A flat protein surface is hard to grip: a binder must cover its exposed hydrophobic side chains while satisfying the polar groups around them. This site on a bacterial FeoA domain protein offers a strand face of leucine, isoleucine and valine, flanked by helices and charged residues, and our binder is a nanobody. Every structure and binding effect here is computed, and none is measured.

The target: MKLTDSTADMQGRILSVGGDDHFMNRITSIGITEGTAFQTVRNDRKMPVLIYLRETLISLNRADAERIEVEAV

The starting nanobody: QVQLVESGGGLVQAGGSLRLSCAASGFTVSTDIMGWYRQAPGKQRELVAAILSDGGTFYGDSVKGRFTISRGNAKNTVYLQMNSLSVEDTAVYYCARFEWVPIGTSILSARTYWGQGTQVTVSS

Here is the predicted structure of the unmutated complex.
């Protein structure tokens, strides 16, 4: 499923990240990598997706969140 | 200058309740994401609750249904009501302020500020 398909409070794991090299470098630098555990804090339409990952909060616009494949755990 | 001062910790019997307070200065709690972390000895710090700028709340799974985060805007204070406490809740509790830091053009990562912490000890 895509990160944009997640629901508030969902526990998940990162499966893969798509995108160009610039996006991949940025996303990797903040710790969003294959196998990383996360929780969706908020996912409201028209709003950035807010996640809790690696002891901090991350805000991703919806286009970037569409590039991230996840699984519920 | 930004300051967060936690209070309300202490010793409580299992099944009991405590209310933690976080007095904030140097910024307005109603405009930021605020939260509570905890860290037990030998464990990683974990986020237990957050209150978003619009009033929405988030809870870690281990405390959901037992803990409630709230904001007292008139006192510039954030609260954590902790009910049905168990020995596993024993930790230092830290009030946290989240400041968004852009990473590139579209990603925001939170920089976290926290206070000195307040000890909560739950006895059996």

Numbering runs sequentially along each chain, without an antibody scheme. At the start, the nanobody's CDR3 lies along the target strand carrying Leu57 and Ser59, its CDR2 covers the region around target Val41, and its framework adds polar contacts. Each mutant is built on the running best and compared with it.

## Mutant 1: L52T

We begin in CDR2, where Leu52 rests against the target's Arg42 and Leu50. The predicted effect of L52T on binding is a probable impairment. Threonine only grazes those residues, presumably because it is too short to cover them, so leucine stays.

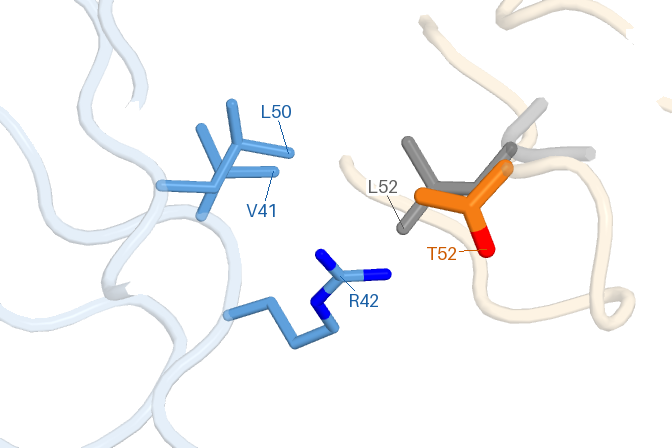
L52T, with the old side chain in gray, the new one in orange, and target Val41, Arg42 and Leu50 in blue. These views use one predicted model apiece and draw its polar contacts as dashes; the description keeps to bonds found in a majority of the models.

## Mutant 2: F58D

F58D replaces a CDR2 ring that lies against target Gln39 and Val41. According to the prediction, this variant binds far worse than the running best, and we drop it. No reliable structure emerges, so we can only infer that a carboxylate is a poor cover for valine, especially near target Asp9.

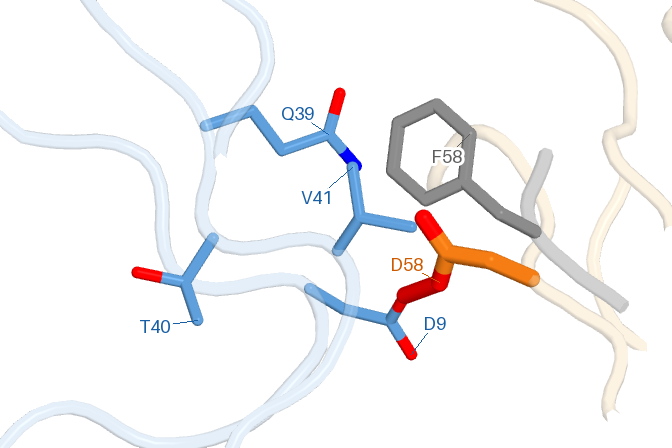
F58D beside target Asp9, Gln39, Thr40 and Val41.

## Mutant 3: G104S

G104S adds a side chain in CDR3, where glycine just brushes target Arg26. Versus the running best, this variant is predicted to be the stronger binder, and we carry it forward. Serine settles against Arg26, and binder Ser106 gains a backbone hydrogen bond with target Asn61. Replacing a flexible glycine may steady the loop.

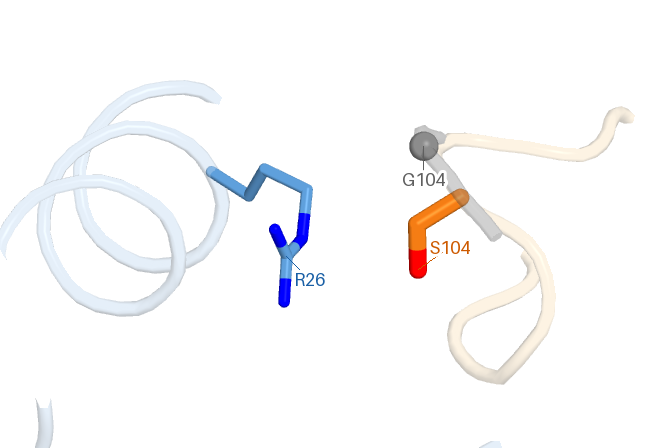
G104S beside target Arg26.

## Mutant 4: L52W

We try L52W, enlarging the CDR2 leucine that meets target Arg42 and Leu50; modelled binding drops. Tryptophan keeps those neighbours and also reaches target Val41, so the contacts alone do not explain the loss. Since threonine also falls short, leucine's size and shape may matter, and we keep it.

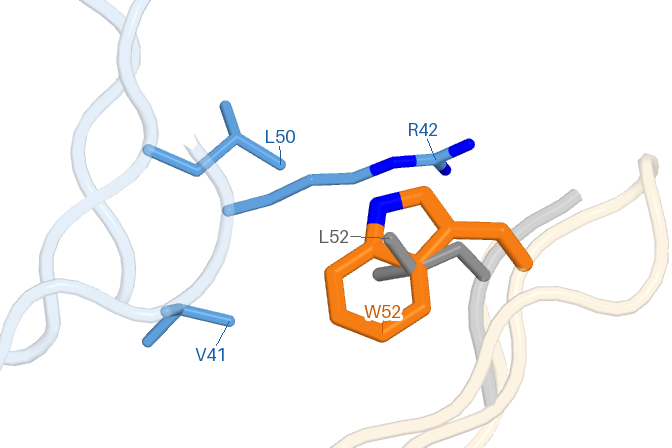
L52W near target Val41, Arg42 and Leu50.

## Mutant 5: F58H

F58H puts a polar ring where the binder's phenylalanine covers target Gln39 and Val41. There is reason to expect that binding becomes neither stronger nor weaker. Histidine preserves that cover and hydrogen bonds to target Asp9 and Gln39, perhaps only repaying the cost of taking polar groups out of water. Phenylalanine stays.

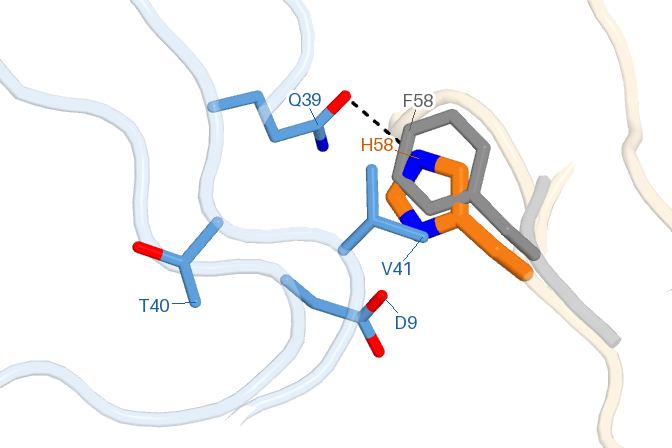
F58H with target Asp9, Gln39, Thr40 and Val41.

## Mutant 6: F58V

F58V swaps the same ring, over target Gln39 and Val41, for a small hydrophobic group. If we apply it, predicted binding goes down, so we leave it behind. Valine reaches only Val41, and binder Ile107 loses touch with target Ile27. Hydrophobicity alone seems insufficient without the breadth of a ring.

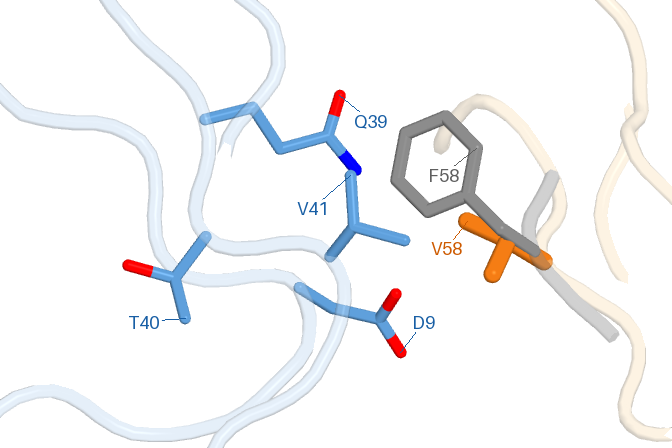
F58V with target Asp9, Gln39, Thr40 and Val41.

## Mutant 7: W100F

Trp100 in CDR3 spreads across target Leu50, Leu57, Ile58 and Ser59. For W100F, the computed verdict is a probable impairment. Phenylalanine touches the same residues, so the contacts give no clear cause, although the smaller ring may bury less surface. We keep tryptophan.

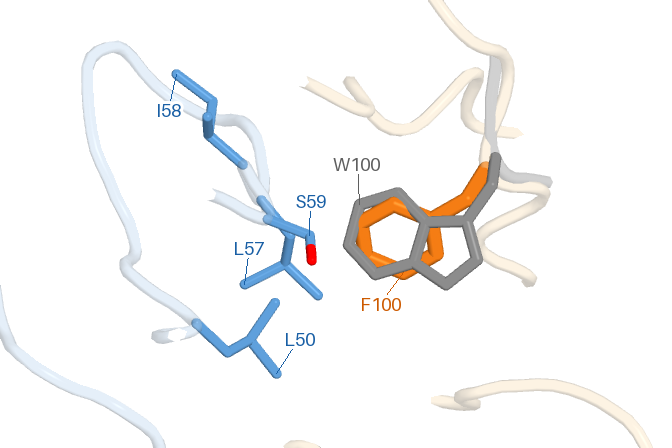
W100F against target Leu50, Leu57, Ile58 and Ser59.

## Mutant 8: S104D

S104D puts a negative charge where our CDR3 serine leans on target Arg26. The prediction has this variant binding worse than the running best, so serine remains. Aspartate keeps the contact and even forms a salt bridge with Arg26. That pairing may not repay the cost of stripping water from the carboxylate.

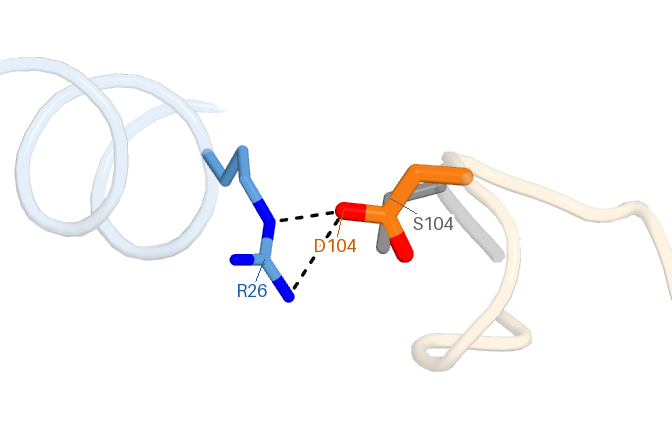
S104D next to target Arg26.

## Mutant 9: Y59H

Y59H changes a CDR2 tyrosine that only skims target Asp9 and Gln39. Versus the running best, the variant is computed to be about an equally good binder. Histidine retains a faint contact with Asp9, suggesting that neither ring contributes much here. We stay with tyrosine.

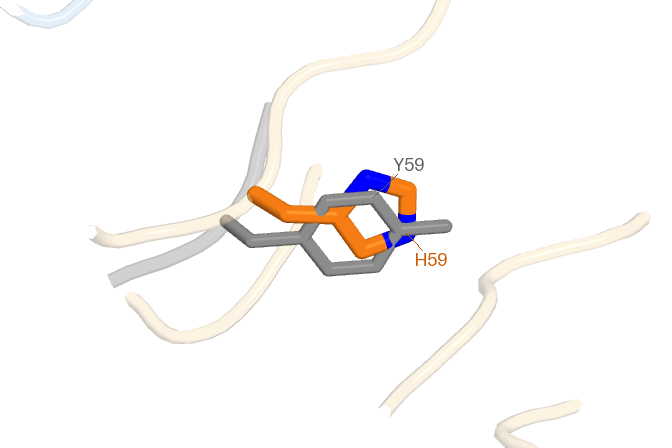
Y59H, with no target residue close enough to be drawn.

## Mutant 10: L108Y

Leu108 in CDR3 lies against target Ser59, and their backbones share a hydrogen bond. We try L108Y; modelled binding rises, and the substitution joins the running best. Tyrosine keeps the backbone bond but gives up the packing against Ser59, so the contacts leave this gain unexplained.

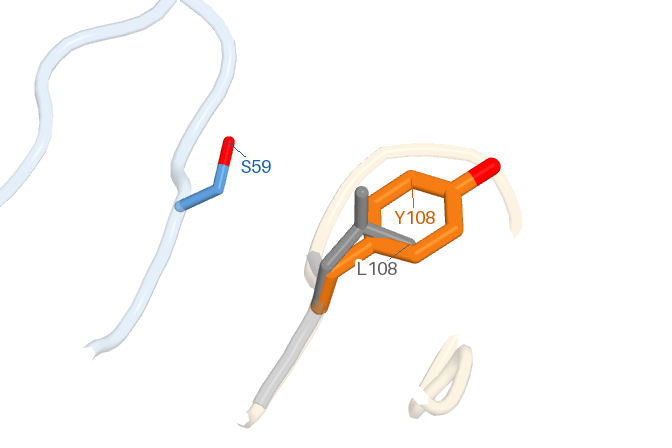
L108Y beside target Ser59.

## Mutant 11: S106T

S106T adds a methyl group to a CDR3 serine that touches target Asn61, pairs with its backbone, and hydrogen bonds to target Asp64. There is reason to expect stronger binding, so we adopt it. Threonine preserves all those interactions, while framework Tyr37 gains contact with target Tyr52. The branched side chain may help hold the backbone in an extended shape.

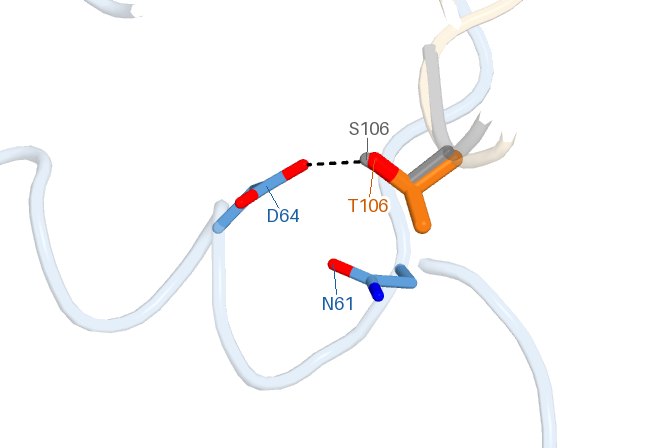
S106T with target Asn61 and Asp64.

## Mutant 12: F58H

F58H returns on the updated binder, where Phe58 still covers target Gln39 and Val41. If we apply it here, predicted binding stays flat. Histidine again keeps the packing and hydrogen bonds to target Asp9 and Gln39, which suggests that the ring matters most. Phenylalanine remains.

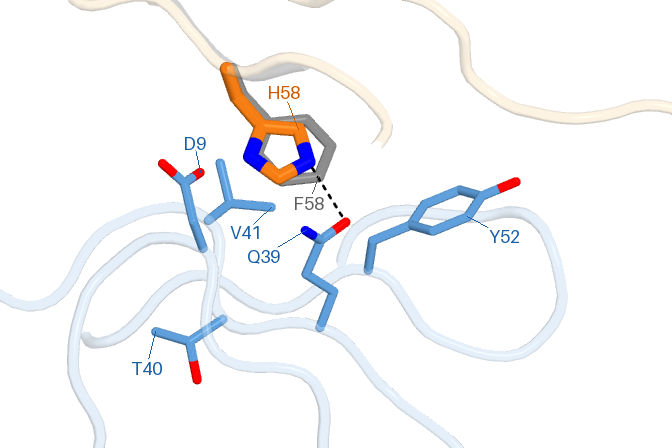
F58H among target Asp9, Gln39, Thr40, Val41 and Tyr52.

## Mutant 13: S109A

Ser109 in CDR3 makes only glancing contact with target Ile30, Thr56, Leu57 and Ile58. S109A is, by prediction, a probable wash, and we do not take it up. Alanine just brushes Ile30 and Leu57, so the serine hydroxyl appears to contribute little.

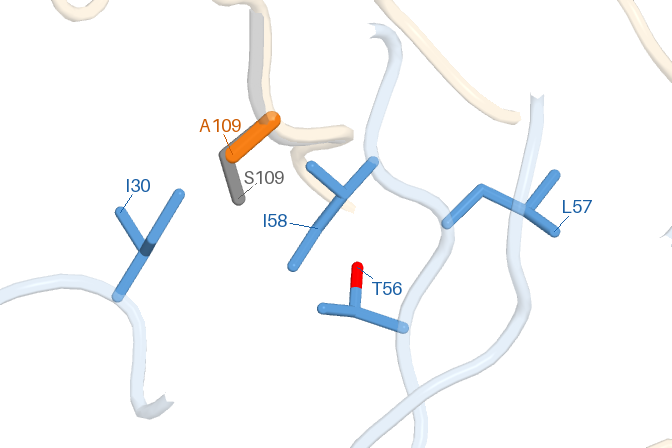
S109A near target Ile30, Thr56, Leu57 and Ile58.

## Mutant 14: A110M

A110M lengthens a CDR3 alanine that nestles against target Leu57 and hydrogen bonds through its backbone to target Thr56 and Leu57. According to the prediction, the variant binds far worse than the running best. Its placement is too uncertain to read contacts from, but methionine may be too bulky to let the backbones meet. Alanine stays.

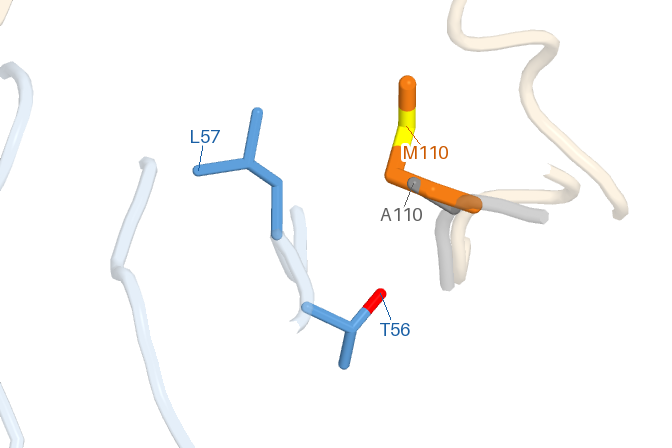
A110M beside target Thr56 and Leu57.

## Mutant 15: T106E

T106E replaces the CDR3 threonine that hydrogen bonds to target Asp64 and the backbone of target Asn61. Versus the running best, this is predicted to be a much weaker binder, and we discard it. Glutamate adds a hydrogen bond to Asn61 but loses the one to Asp64, plausibly because the carboxylates repel. Contacts also shift elsewhere: binder Ile107 trades target Ile27 for Asp64, and framework Arg45 loses its salt bridge with target Glu55.

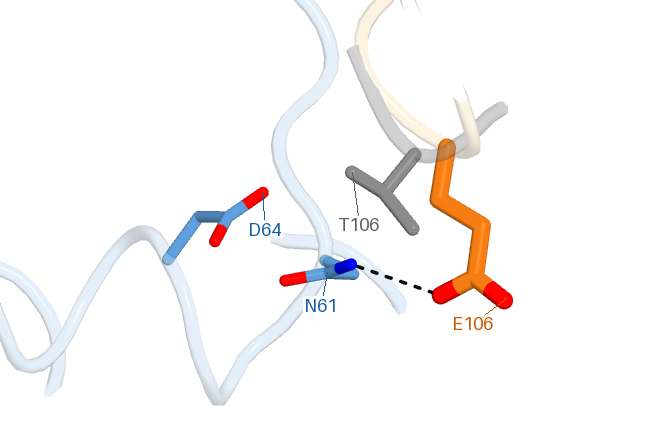
T106E with target Asn61 and Asp64.

## Mutant 16: W100F

We try W100F on the current binder, whose tryptophan still spans target Leu50, Leu57, Ile58 and Ser59; modelled binding drops sharply. Phenylalanine keeps those partners, but binder Ile33 loses its contact with target Leu57, as does binder Tyr37 with target Tyr52. The larger ring may help seat the surrounding interface, and we retain it.

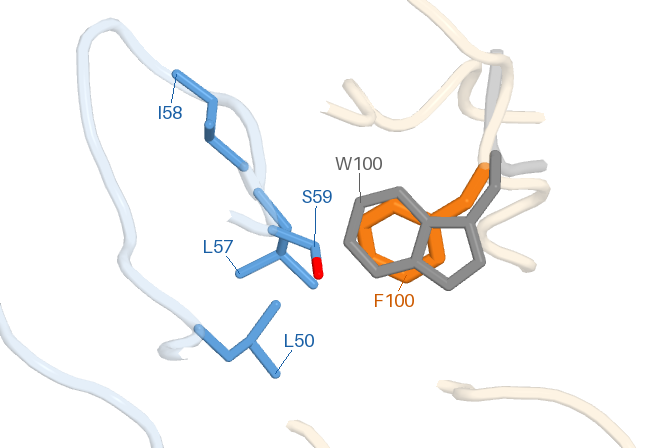
W100F over target Leu50, Leu57, Ile58 and Ser59.

## Mutant 17: S109R

S109R puts a long, charged side chain where the CDR3 serine hardly reaches target Ile30, Thr56, Leu57 and Ile58. There is reason to expect that this strengthens binding, and we carry it forward. Arginine lies against Ile30 and Thr56, probably filling space that serine and alanine leave open. The gain comes even though framework Arg45 loses its salt bridge with target Glu55.

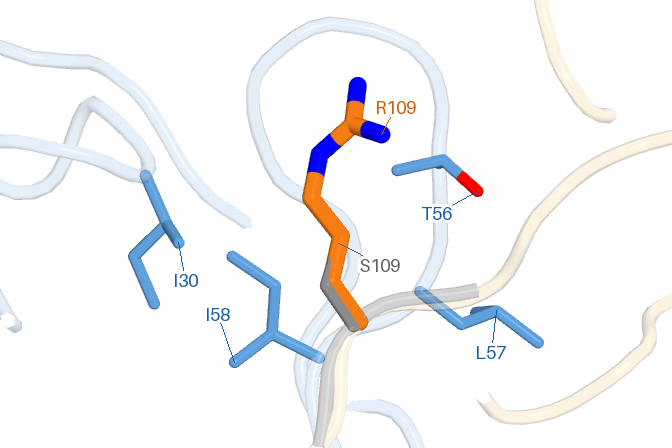
S109R near target Ile30, Thr56, Leu57 and Ile58.

## Mutant 18: I103V

I103V trims a CDR3 isoleucine that rests on target Ile30. If we apply it, computed binding stays about level. Valine still meets Ile30 and also contacts target Arg26, so either branched hydrophobic residue seems to serve. Isoleucine stays.

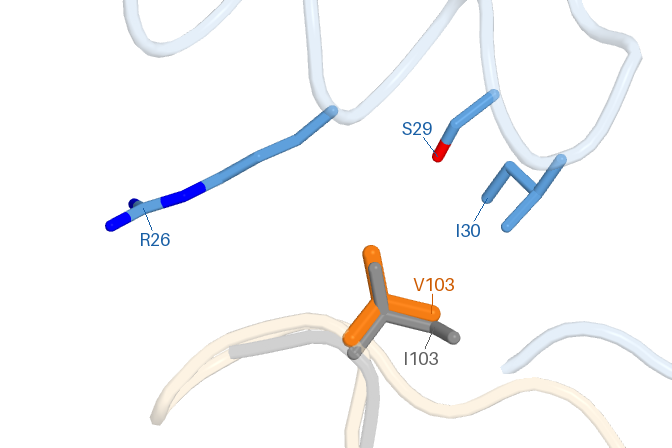
I103V beside target Arg26, Ser29 and Ile30.

## What this target wants

The best design overall carries G104S/S106T/L108Y/S109R, all in CDR3. It is predicted to bind far better than the start, with a confidently modelled interface.

Its sequence: QVQLVESGGGLVQAGGSLRLSCAASGFTVSTDIMGWYRQAPGKQRELVAAILSDGGTFYGDSVKGRFTISRGNAKNTVYLQMNSLSVEDTAVYYCARFEWVPISTTIYRARTYWGQGTQVTVSS

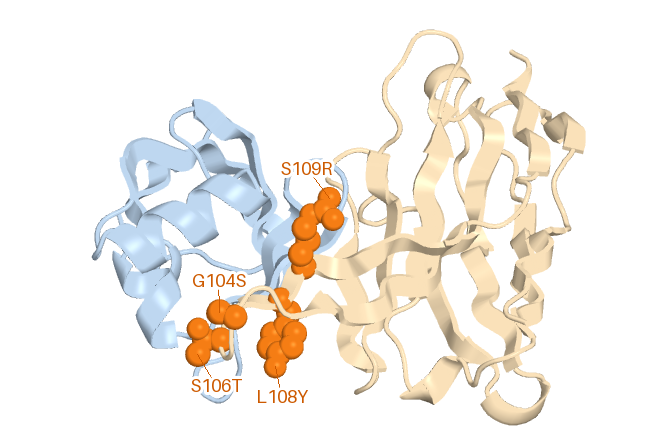
The final complex, with the target in pale blue, the binder in pale orange, and the side chains of G104S/S106T/L108Y/S109R as orange spheres.

The predictions favor a CDR3 whose backbone pairs with target Asn61, Ser59 and Leu57 through binder positions 106, 108 and 110. Position 106 does best with threonine, offering a hydroxyl to target Asp64, and 110 with a small alanine. Tyrosine is preferred to leucine at 108, for reasons that remain unclear. Around this pairing, they favor a broad tryptophan at 100, a branched hydrophobic residue at 103, serine at 104, and an arginine at 109 that reaches target Ile30 and Thr56. In CDR2, they favor leucine at 52 and a ring at 58, either phenylalanine or histidine.

They argue against acidic side chains at binder positions 58, 104 and 106, against bulk at 110 or tryptophan at 52, and against shrinking to threonine at 52, valine at 58 or phenylalanine at 100. An added hydrogen bond or salt bridge does not by itself raise predicted affinity here. This surface appears to reward side chains that fit it closely while leaving the backbones free to pair.